User: What surface does this minibinder cover on its target, dihydroneopterin aldolase from the TACK group?

Target: MPTSCENAAFEAGIKLGALYHQFIGMPININMIDRVKRIIEDSIKNQPYVKDVKVHIKRDEVEKNINIFGYTTLKSRMLTVTVTVIYNDCLAKAIMDYNEELQFSLMKLVEIRRINPR

Starting binder: MKFLRKLSEYKYDDDYYAIAEEWEDDNGNIYTVERLNLGGVPFVLVSNDPEIAKAISGAPEVLKERVEKLLQ

The predicted pose of the binder on its target:
């Protein structure tokens, strides 16, 4: 039987993967940044075990990718995402952020801890 | 990064699997890596913290349990 912390880590990974799959590639312009941020956060927060989601869309990255029609598509390099999940008595936090050295977005589990009931 | 070993694995099919691995960077730091594919979309989760690595290495068993429940 998987432990609560193994399940929490798995859920954190799923949520980042789901976020990536669902939102990467959507059309976006500068005027949409705040709305898109909130939509992503709300969508993921509604999913099971999610305690919190924080999305930052890097305005400078969006701006430099705007085409002649005034828009771009959401790219993972534009995003920093922190997901916190709780599964039973275990909290897991994972971050997706663009790693310039590796030239791709790295999904890293950064916290696992047991929480007290109450 | 250099692959060291596979820690565990569960594969239902090419589109649904989880693999826990160990890797080493150029400085000798050891990372636990979780490779997931859920519905044909692969992604990777990593950590070099021992407590976190223990949780990541359980991903194959988590996936196995979930697939088994769906097939009941």
């Amino acid at each position: 039987m998987p432990t609560s912390c193994e399940n929490a880590a798995f859920e954190a990974g799923i949520k980042l993967g789901a976020l990536y799959h669902q939102f990467i590639g959507m059309p976006i312009n500068i005027n949409m940044i705040d709305r898109v941020k909130r939509i992503i956060e709300d969508s993921i927060k509604n999913q099971p075990y999610v305690k919190d989601v924080k999305v930052h869309i890097k305005r400078d990255e969006v701006e430099k990718n705007i085409n002649i029609f005034g828009y771009t598509t959401l790219k993972s390099r534009m995003l920093t995402v922190t997901v916190t999940v709780i599964y039973n008595d275990c909290l897991a936090k994972a971050i997706m952020d663009y790693n310039e050295e590796l030239q791709f977005s790295l999904m890293k589990l950064v916290e696992i801890r047991r929480i007290n009931p109450r | 990064m250099k692959f060291l070993r596979k820690l565990s694995e569960y594969k239902y099919d090419d589109d649904y699997y989880a693999i826990a691995e160990e890797w080493e960077d150029d400085n000798g730091n050891i990372y636990t890596v979780e490779r997931l594919n859920l519905g044909g979309v692969p992604f990777v989760l990593v950590s070099n913290d021992p407590e976190i690595a223990k949780a990541i290495s359980g991903a194959p068993e988590v996936l196995k349990e979930r697939v088994e429940k769906l097939l009941q």

Reply: It covers the target's N-terminal tail, the helix running through Phe10 to His21, and a strand from Leu106 to Ile112. The 72-residue binder meets them with its helix and its third and fourth strands, where its Val46 forms backbone hydrogen bonds with target Met107 and Leu109. Nothing here is measured: the structures are computed, and each effect comes from comparing predicted interfaces. Mutations always refer to the binder, and each design is made from and compared with the best so far, the incumbent.

User: Leu36 in the third strand touches target Phe10, and Glu61 in the helix touches target Pro2. Is the Leu36Met, Glu61Pro design predicted to bind more tightly than the start?

Reply: No, less tightly, and the model cannot place it reliably. Proline may disturb the helix, but the two mutations cannot be judged separately.

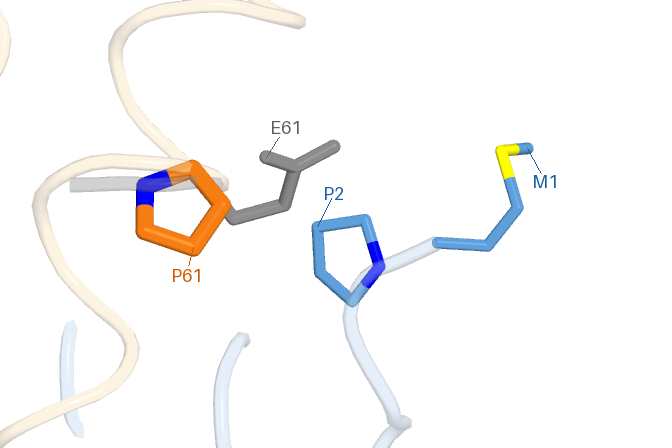
Glu61Pro near target Met1 and Pro2, with the old side chain gray, the new one orange and target residues blue. Throughout, dashed lines are the polar contacts of just the one model drawn; only those that persist from model to model count as bonds in the text.

User: Glu34, in the third strand, only grazes target Phe10. Does Glu34Lys leave predicted affinity intact?

Reply: No, it drops sharply, and no dependable pose emerges. So slight a contact doesn't explain that; reversing the charge may upset the binder's own sheet.

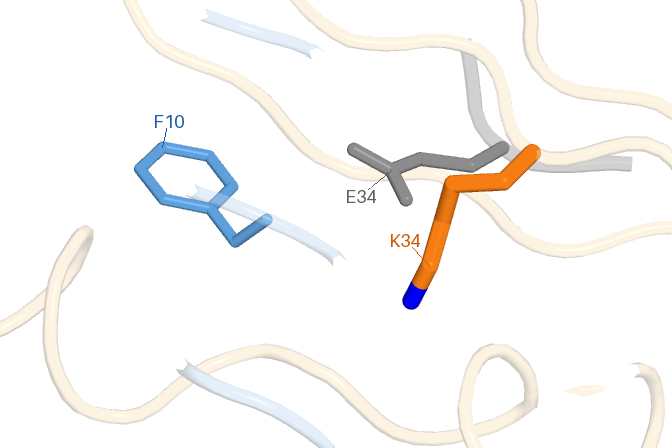
Glu34Lys beside target Phe10.

User: Arg66 in the helix hydrogen-bonds to target Asn7, lies against Phe10 and forms a salt bridge with Glu11. In the model, does Arg66Ala tighten or loosen the complex?

Reply: It loosens it, leaving the binder's position uncertain. Alanine has neither arginine's reach nor its charged, hydrogen-bonding tip, so it probably gives up all these interactions.

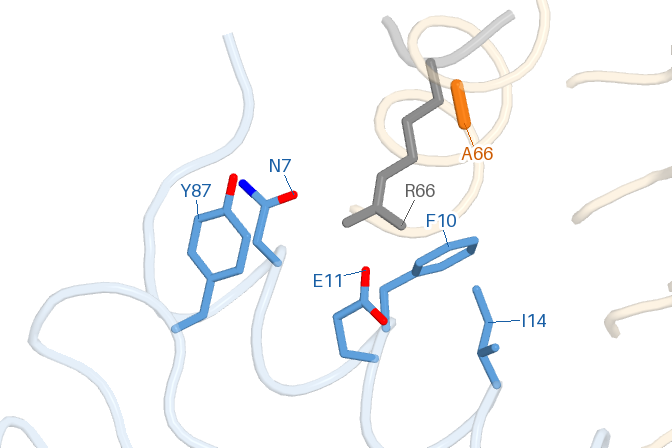
Arg66Ala with target Asn7, Phe10, Glu11, Ile14 and Tyr87.

User: Ala55 in the helix touches target Ile112. True or false: Ala55Trp would boost predicted affinity.

Reply: True, it rises greatly, making this the incumbent. Trp55 keeps Ile112 and reaches target Cys5 and Glu6, so its broad ring seems to fill space between the target's helix and strand. Binder Leu45 gains target Gly13 and binder Asn48 hydrogen-bonds to target Lys108, while binder Ile52 loses Ile112.

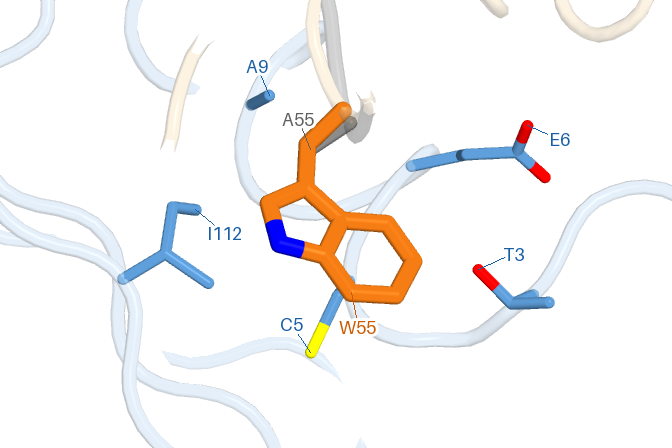
Ala55Trp among target Thr3, Cys5, Glu6, Ala9 and Ile112.

User: Leu36 and the helix's Leu63 both touch target Phe10. Does the Leu36Phe, Leu63Ile design bind more tightly than the incumbent in the model?

Reply: No, far less tightly. Both new residues still meet Phe10, and binder Leu38 joins them. However, binder Asn48 loses its hydrogen bond, and binder Val62 and Glu65 lose target Glu6 and Pro2, respectively. Reshaping the pocket around Phe10 may shift the binder, though neither mutation can be singled out.

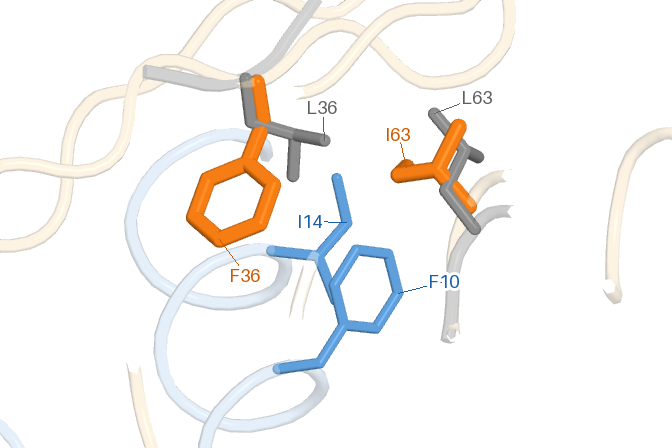
Leu36Phe and Leu63Ile with target Phe10 and Ile14.

User: Ser47, in the fourth strand, just brushes target Lys108 and Leu109. Does predicted affinity survive Ser47Leu?

Reply: No, it falls steeply, with no trustworthy pose. Ser47 adjoins the backbone pairing made by binder Val46, where a larger side chain may not fit.

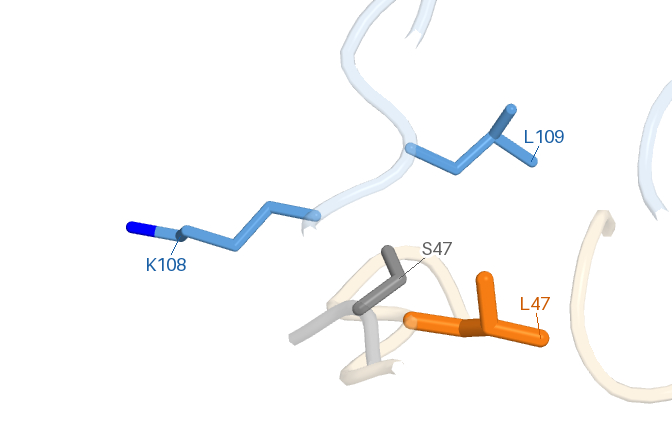
Ser47Leu beside target Lys108 and Leu109.

User: Phe43, in the same strand, rests against target Gly13, Ile14 and Gly17. Does Phe43Asp tighten or loosen the modelled complex?

Reply: It loosens it greatly, and the placement becomes unreliable. Glycines leave a flat patch of helix that an aromatic ring can cover. Aspartate probably uncovers that patch and puts a charge in nonpolar surroundings.

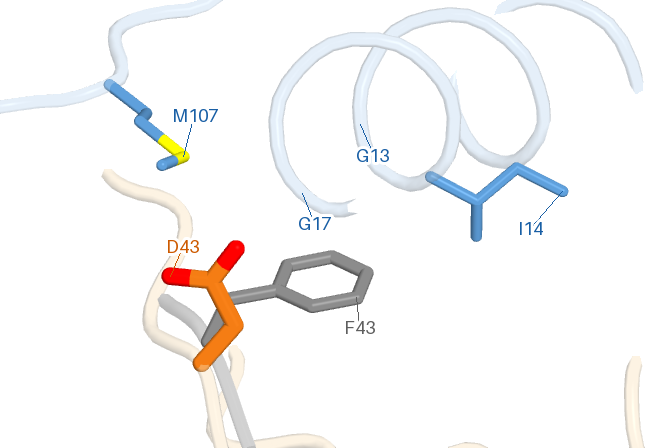
Phe43Asp laid onto the earlier design's pose, with target Gly13, Ile14, Gly17 and Met107.

User: Val41, also in the fourth strand, touches target His21. True or false: Val41Lys would raise computed affinity.

Reply: True, it goes up, and the new incumbent carries Trp55 and Lys41. Lysine keeps the His21 contact, binder Pro42 gains a backbone hydrogen bond to His21, and binder Phe43 reaches target Met107. The long, flexible side chain may let this end of the strand settle closer.

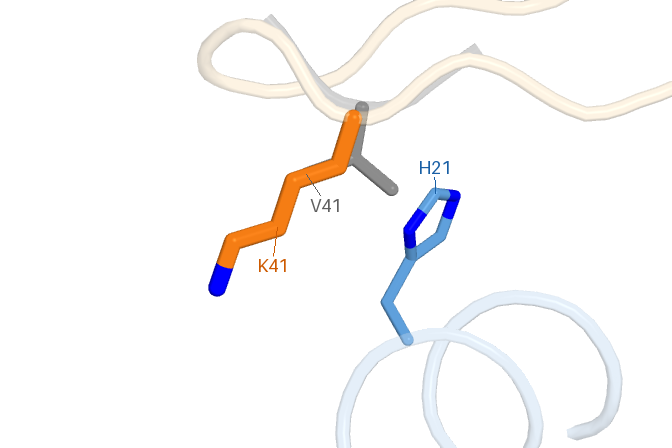
Val41Lys beside target His21.

User: With Leu36 against target Phe10 and Lys41 against target His21, is the Leu36His, Lys41Ile design predicted to bind more tightly?

Reply: No, much less tightly. Both positions keep their partners, so the contacts don't explain it. A polar histidine may suit Phe10 poorly, or branched isoleucine may lack lysine's flexibility.

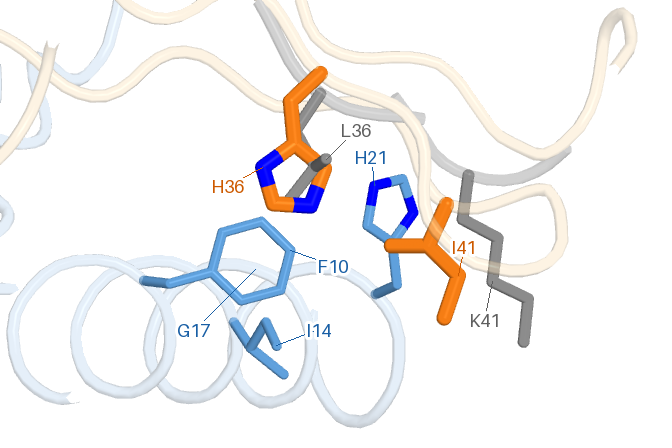
Leu36His and Lys41Ile with target Phe10, Ile14, Gly17 and His21.

User: Leu71, near the helix's end, has no lasting contact with the target. Does Leu71Lys preserve predicted affinity?

Reply: No, it drops. Lys71 makes no lasting contact either, so any cause is likely indirect, perhaps poorer packing of the helix against the binder's own sheet.

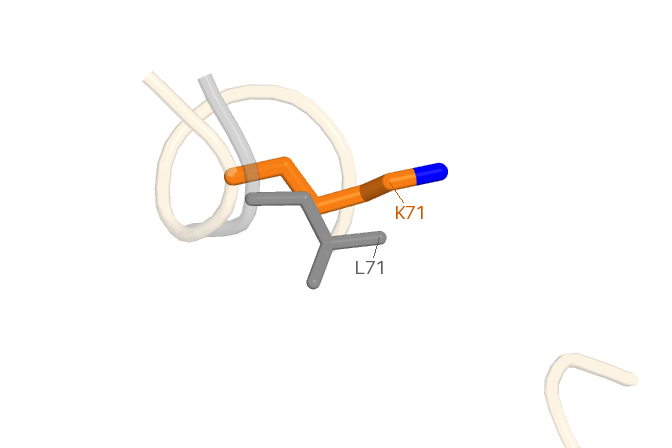
Leu71Lys, with no target residue close enough to be drawn.

User: Back at Glu34, which skims target Phe10, does Glu34Phe tighten or loosen the modelled complex?

Reply: It loosens it a great deal. Phe34 does settle against Phe10, and binder Ile52 regains target Ile112, but binder Ala59 loses Phe10 and binder Asn48 loses its bond to target Lys108. Since lysine also fares badly here, glutamate itself may help hold the binder's shape.

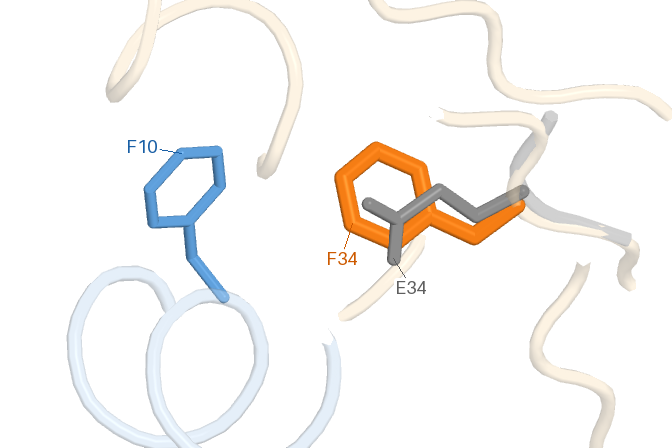
Glu34Phe beside target Phe10.

User: Leu63 lies against target Phe10. True or false: Leu63Thr would boost predicted affinity.

Reply: False; it plunges. Thr63 has no stable target contact, and the binder adopts a different pose. Short, polar and branched near the backbone, threonine probably cannot fill leucine's place beside the ring.

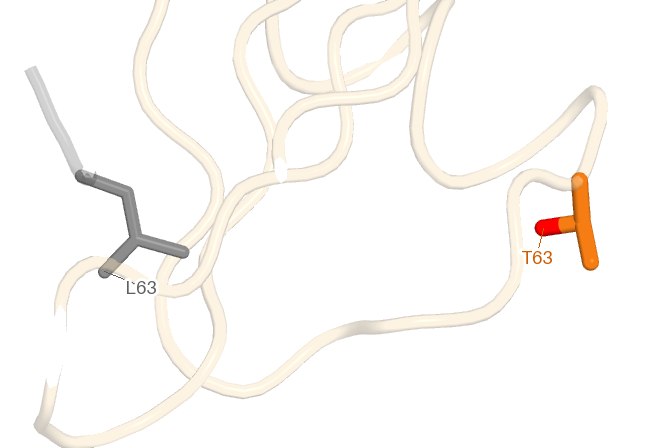
Leu63Thr, with the old binder laid onto the new pose and no target residue close enough to be drawn.

User: Leu38 in the third strand touches target Ile14, while Gly39 in the adjoining loop has no regular target contact. Is the Leu38Phe, Gly39Asp design predicted to bind more tightly than the incumbent?

Reply: Yes, more tightly, so both mutations join Trp55 and Lys41. Phe38 spans target Ile14 and Phe10, while Asp39 stays clear. Binder Pro42 now also rests on target His21, though binder Leu45 loses target Gly13 and binder Ala59 loses Phe10. Wider nonpolar coverage is a plausible reason, but aspartate could also help by shaping the loop.

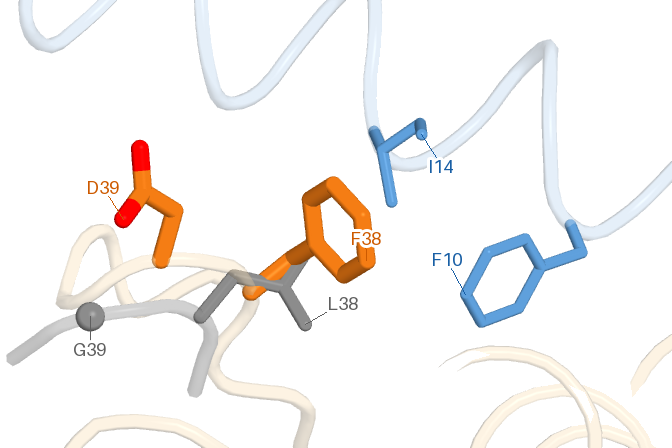
Leu38Phe and Gly39Asp with target Phe10 and Ile14.

User: Lys41 meets target His21, and Leu45 in the fourth strand meets target Met107, Lys108 and Leu109. Do Lys41Ala and Leu45Val together leave predicted affinity intact?

Reply: No, it drops sharply. Ala41 still touches His21, but Val45 keeps only Met107. The shorter reach along the target's strand may be costly, although losing lysine could contribute too.

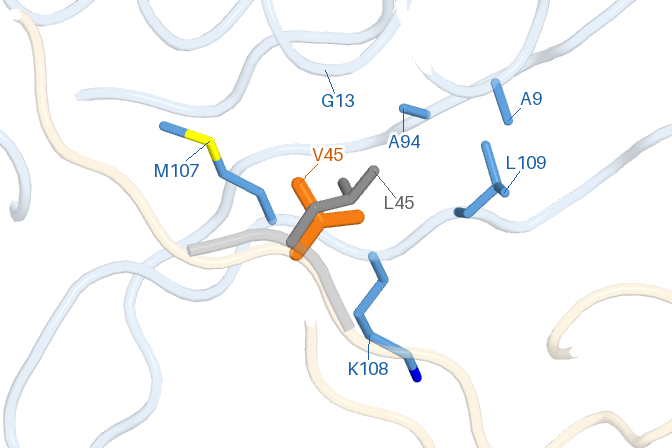
Leu45Val with target Ala9, Gly13, Ala94, Met107, Lys108 and Leu109.

User: Glu65 in the helix touches target Pro2. In the model, does Glu65Leu tighten or loosen the complex?

Reply: Neither; it is about the same, and the incumbent keeps Glu65. Leucine also touches Pro2, suggesting that this peripheral contact doesn't depend on charge.

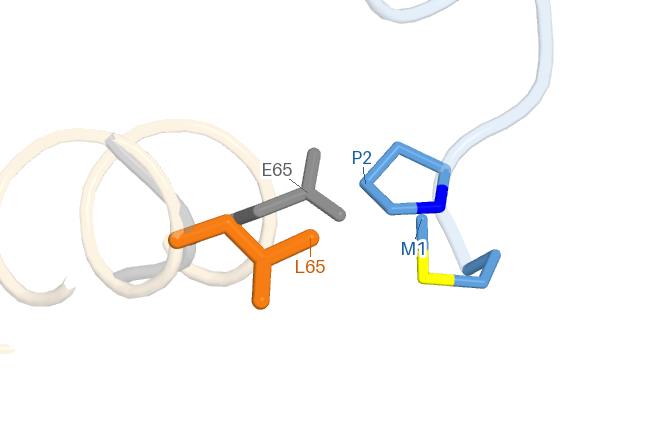
Glu65Leu near target Met1 and Pro2.

User: Phe43 now covers target Gly13, Ile14, Gly17 and Met107. True or false: Phe43Val would improve predicted affinity.

Reply: False; it goes down. Val43 keeps only Gly17 and Met107, although binder Leu36 gains Ile14 and binder Val62 gains target Asn7. Taken with the aspartate result, this suggests the patch needs a side chain both nonpolar and broad.

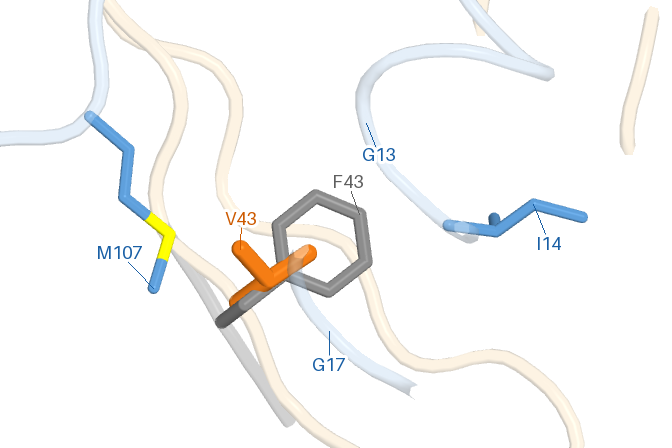
Phe43Val with target Gly13, Ile14, Gly17 and Met107.

User: Val62 in the helix touches target Pro2, Glu6 and Phe10. Does the Val62Phe design bind more tightly in the model?

Reply: No, far less tightly. Phe62 trades Glu6 for target Asn7, and binder Arg66 loses its hydrogen bond to that asparagine. The ring seems to crowd a site that valine already fills.

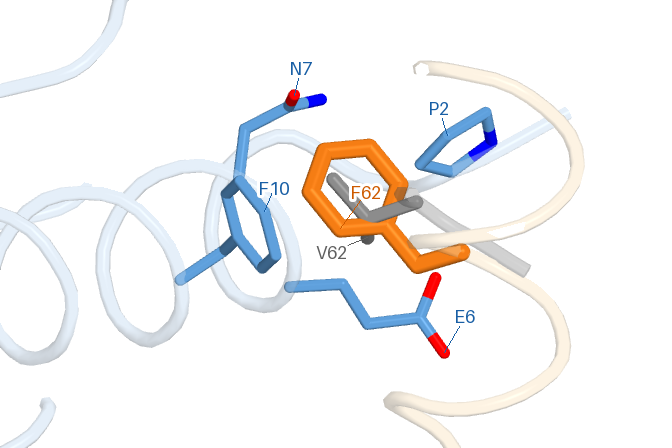
Val62Phe among target Pro2, Glu6, Asn7 and Phe10.

User: At Leu63 again, against target Phe10, does Leu63Asn leave computed affinity intact?

Reply: No, it drops. Asn63 still touches Phe10, and binder Val62 picks up target Asn7. Asparagine roughly shares leucine's shape, which may preserve the contact that threonine loses, but its polar amide likely suits the ring less well.

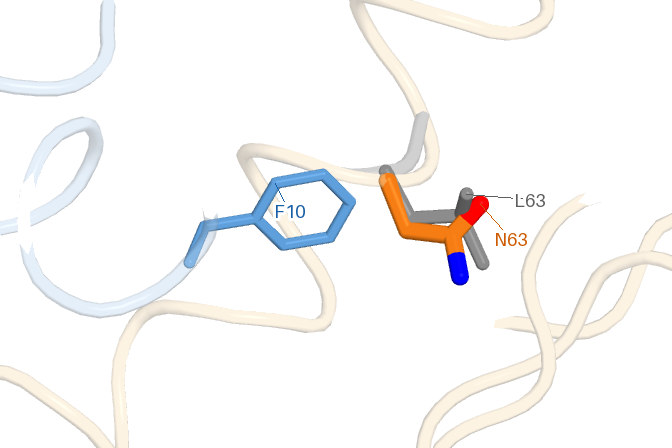
Leu63Asn beside target Phe10.

User: Lys41 rests on target His21. Does Lys41Val, restoring the starting residue, tighten or loosen the modelled complex?

Reply: It loosens it. Val41 touches target Gly17 as well as His21, but binder Pro42 loses both its hydrogen bond and its packing with His21. This mirrors the earlier swap and suggests that lysine helps by positioning the neighboring backbone.

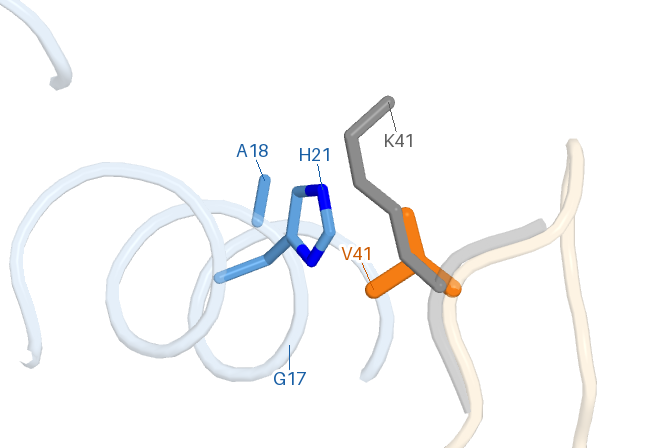
Lys41Val with target Gly17, Ala18 and His21.

User: Which design comes out best overall?

Reply: The one carrying Leu38Phe, Gly39Asp, Val41Lys and Ala55Trp. Its modelled interface is confident, and it is predicted to bind far better than the start.

Final binder: MKFLRKLSEYKYDDDYYAIAEEWEDDNGNIYTVERLNFDGKPFVLVSNDPEIAKWISGAPEVLKERVEKLLQ

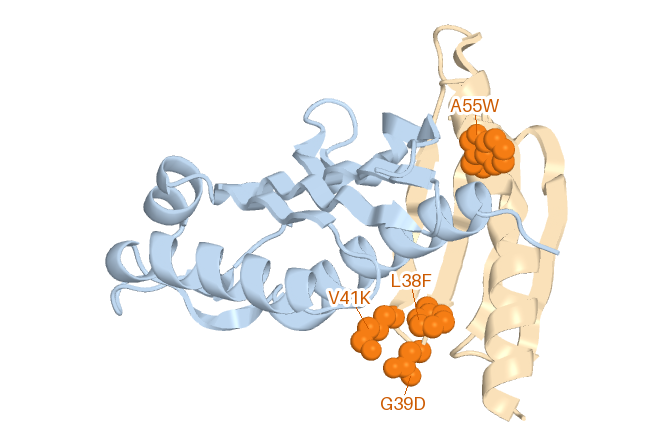
The whole final complex, target pale blue and binder pale orange, with side chains that differ from the start as orange spheres.

User: What does this target want from a binder?

Reply: The predictions favor a nonpolar cradle for target Phe10, built from binder Leu36, Phe38, Val62 and Leu63, with Arg66 alongside reaching target Asn7 and Glu11. The evidence for Leu36 and Phe38 comes only from paired mutations. They favor broad aromatics where there is room: binder Trp55 between target Cys5, Glu6 and Ile112, and binder Phe43 over the target's helix glycines.

Along the target's strand, the favored design keeps binder Val46's backbone pairing, flanked by Leu45 and a small Ser47, with Ile52 and Ile56 against target Leu109. At target His21, lysine beats valine at binder position 41, apparently by letting Pro42 hydrogen-bond. Binder position 65 accepts glutamate or leucine.

The predictions argue against added bulk at binder positions 47 and 62, polar residues at 63, small or charged ones at 43, and trimming Arg66. They also favor keeping binder Glu34 and Leu71, even though these make little or no contact with the target.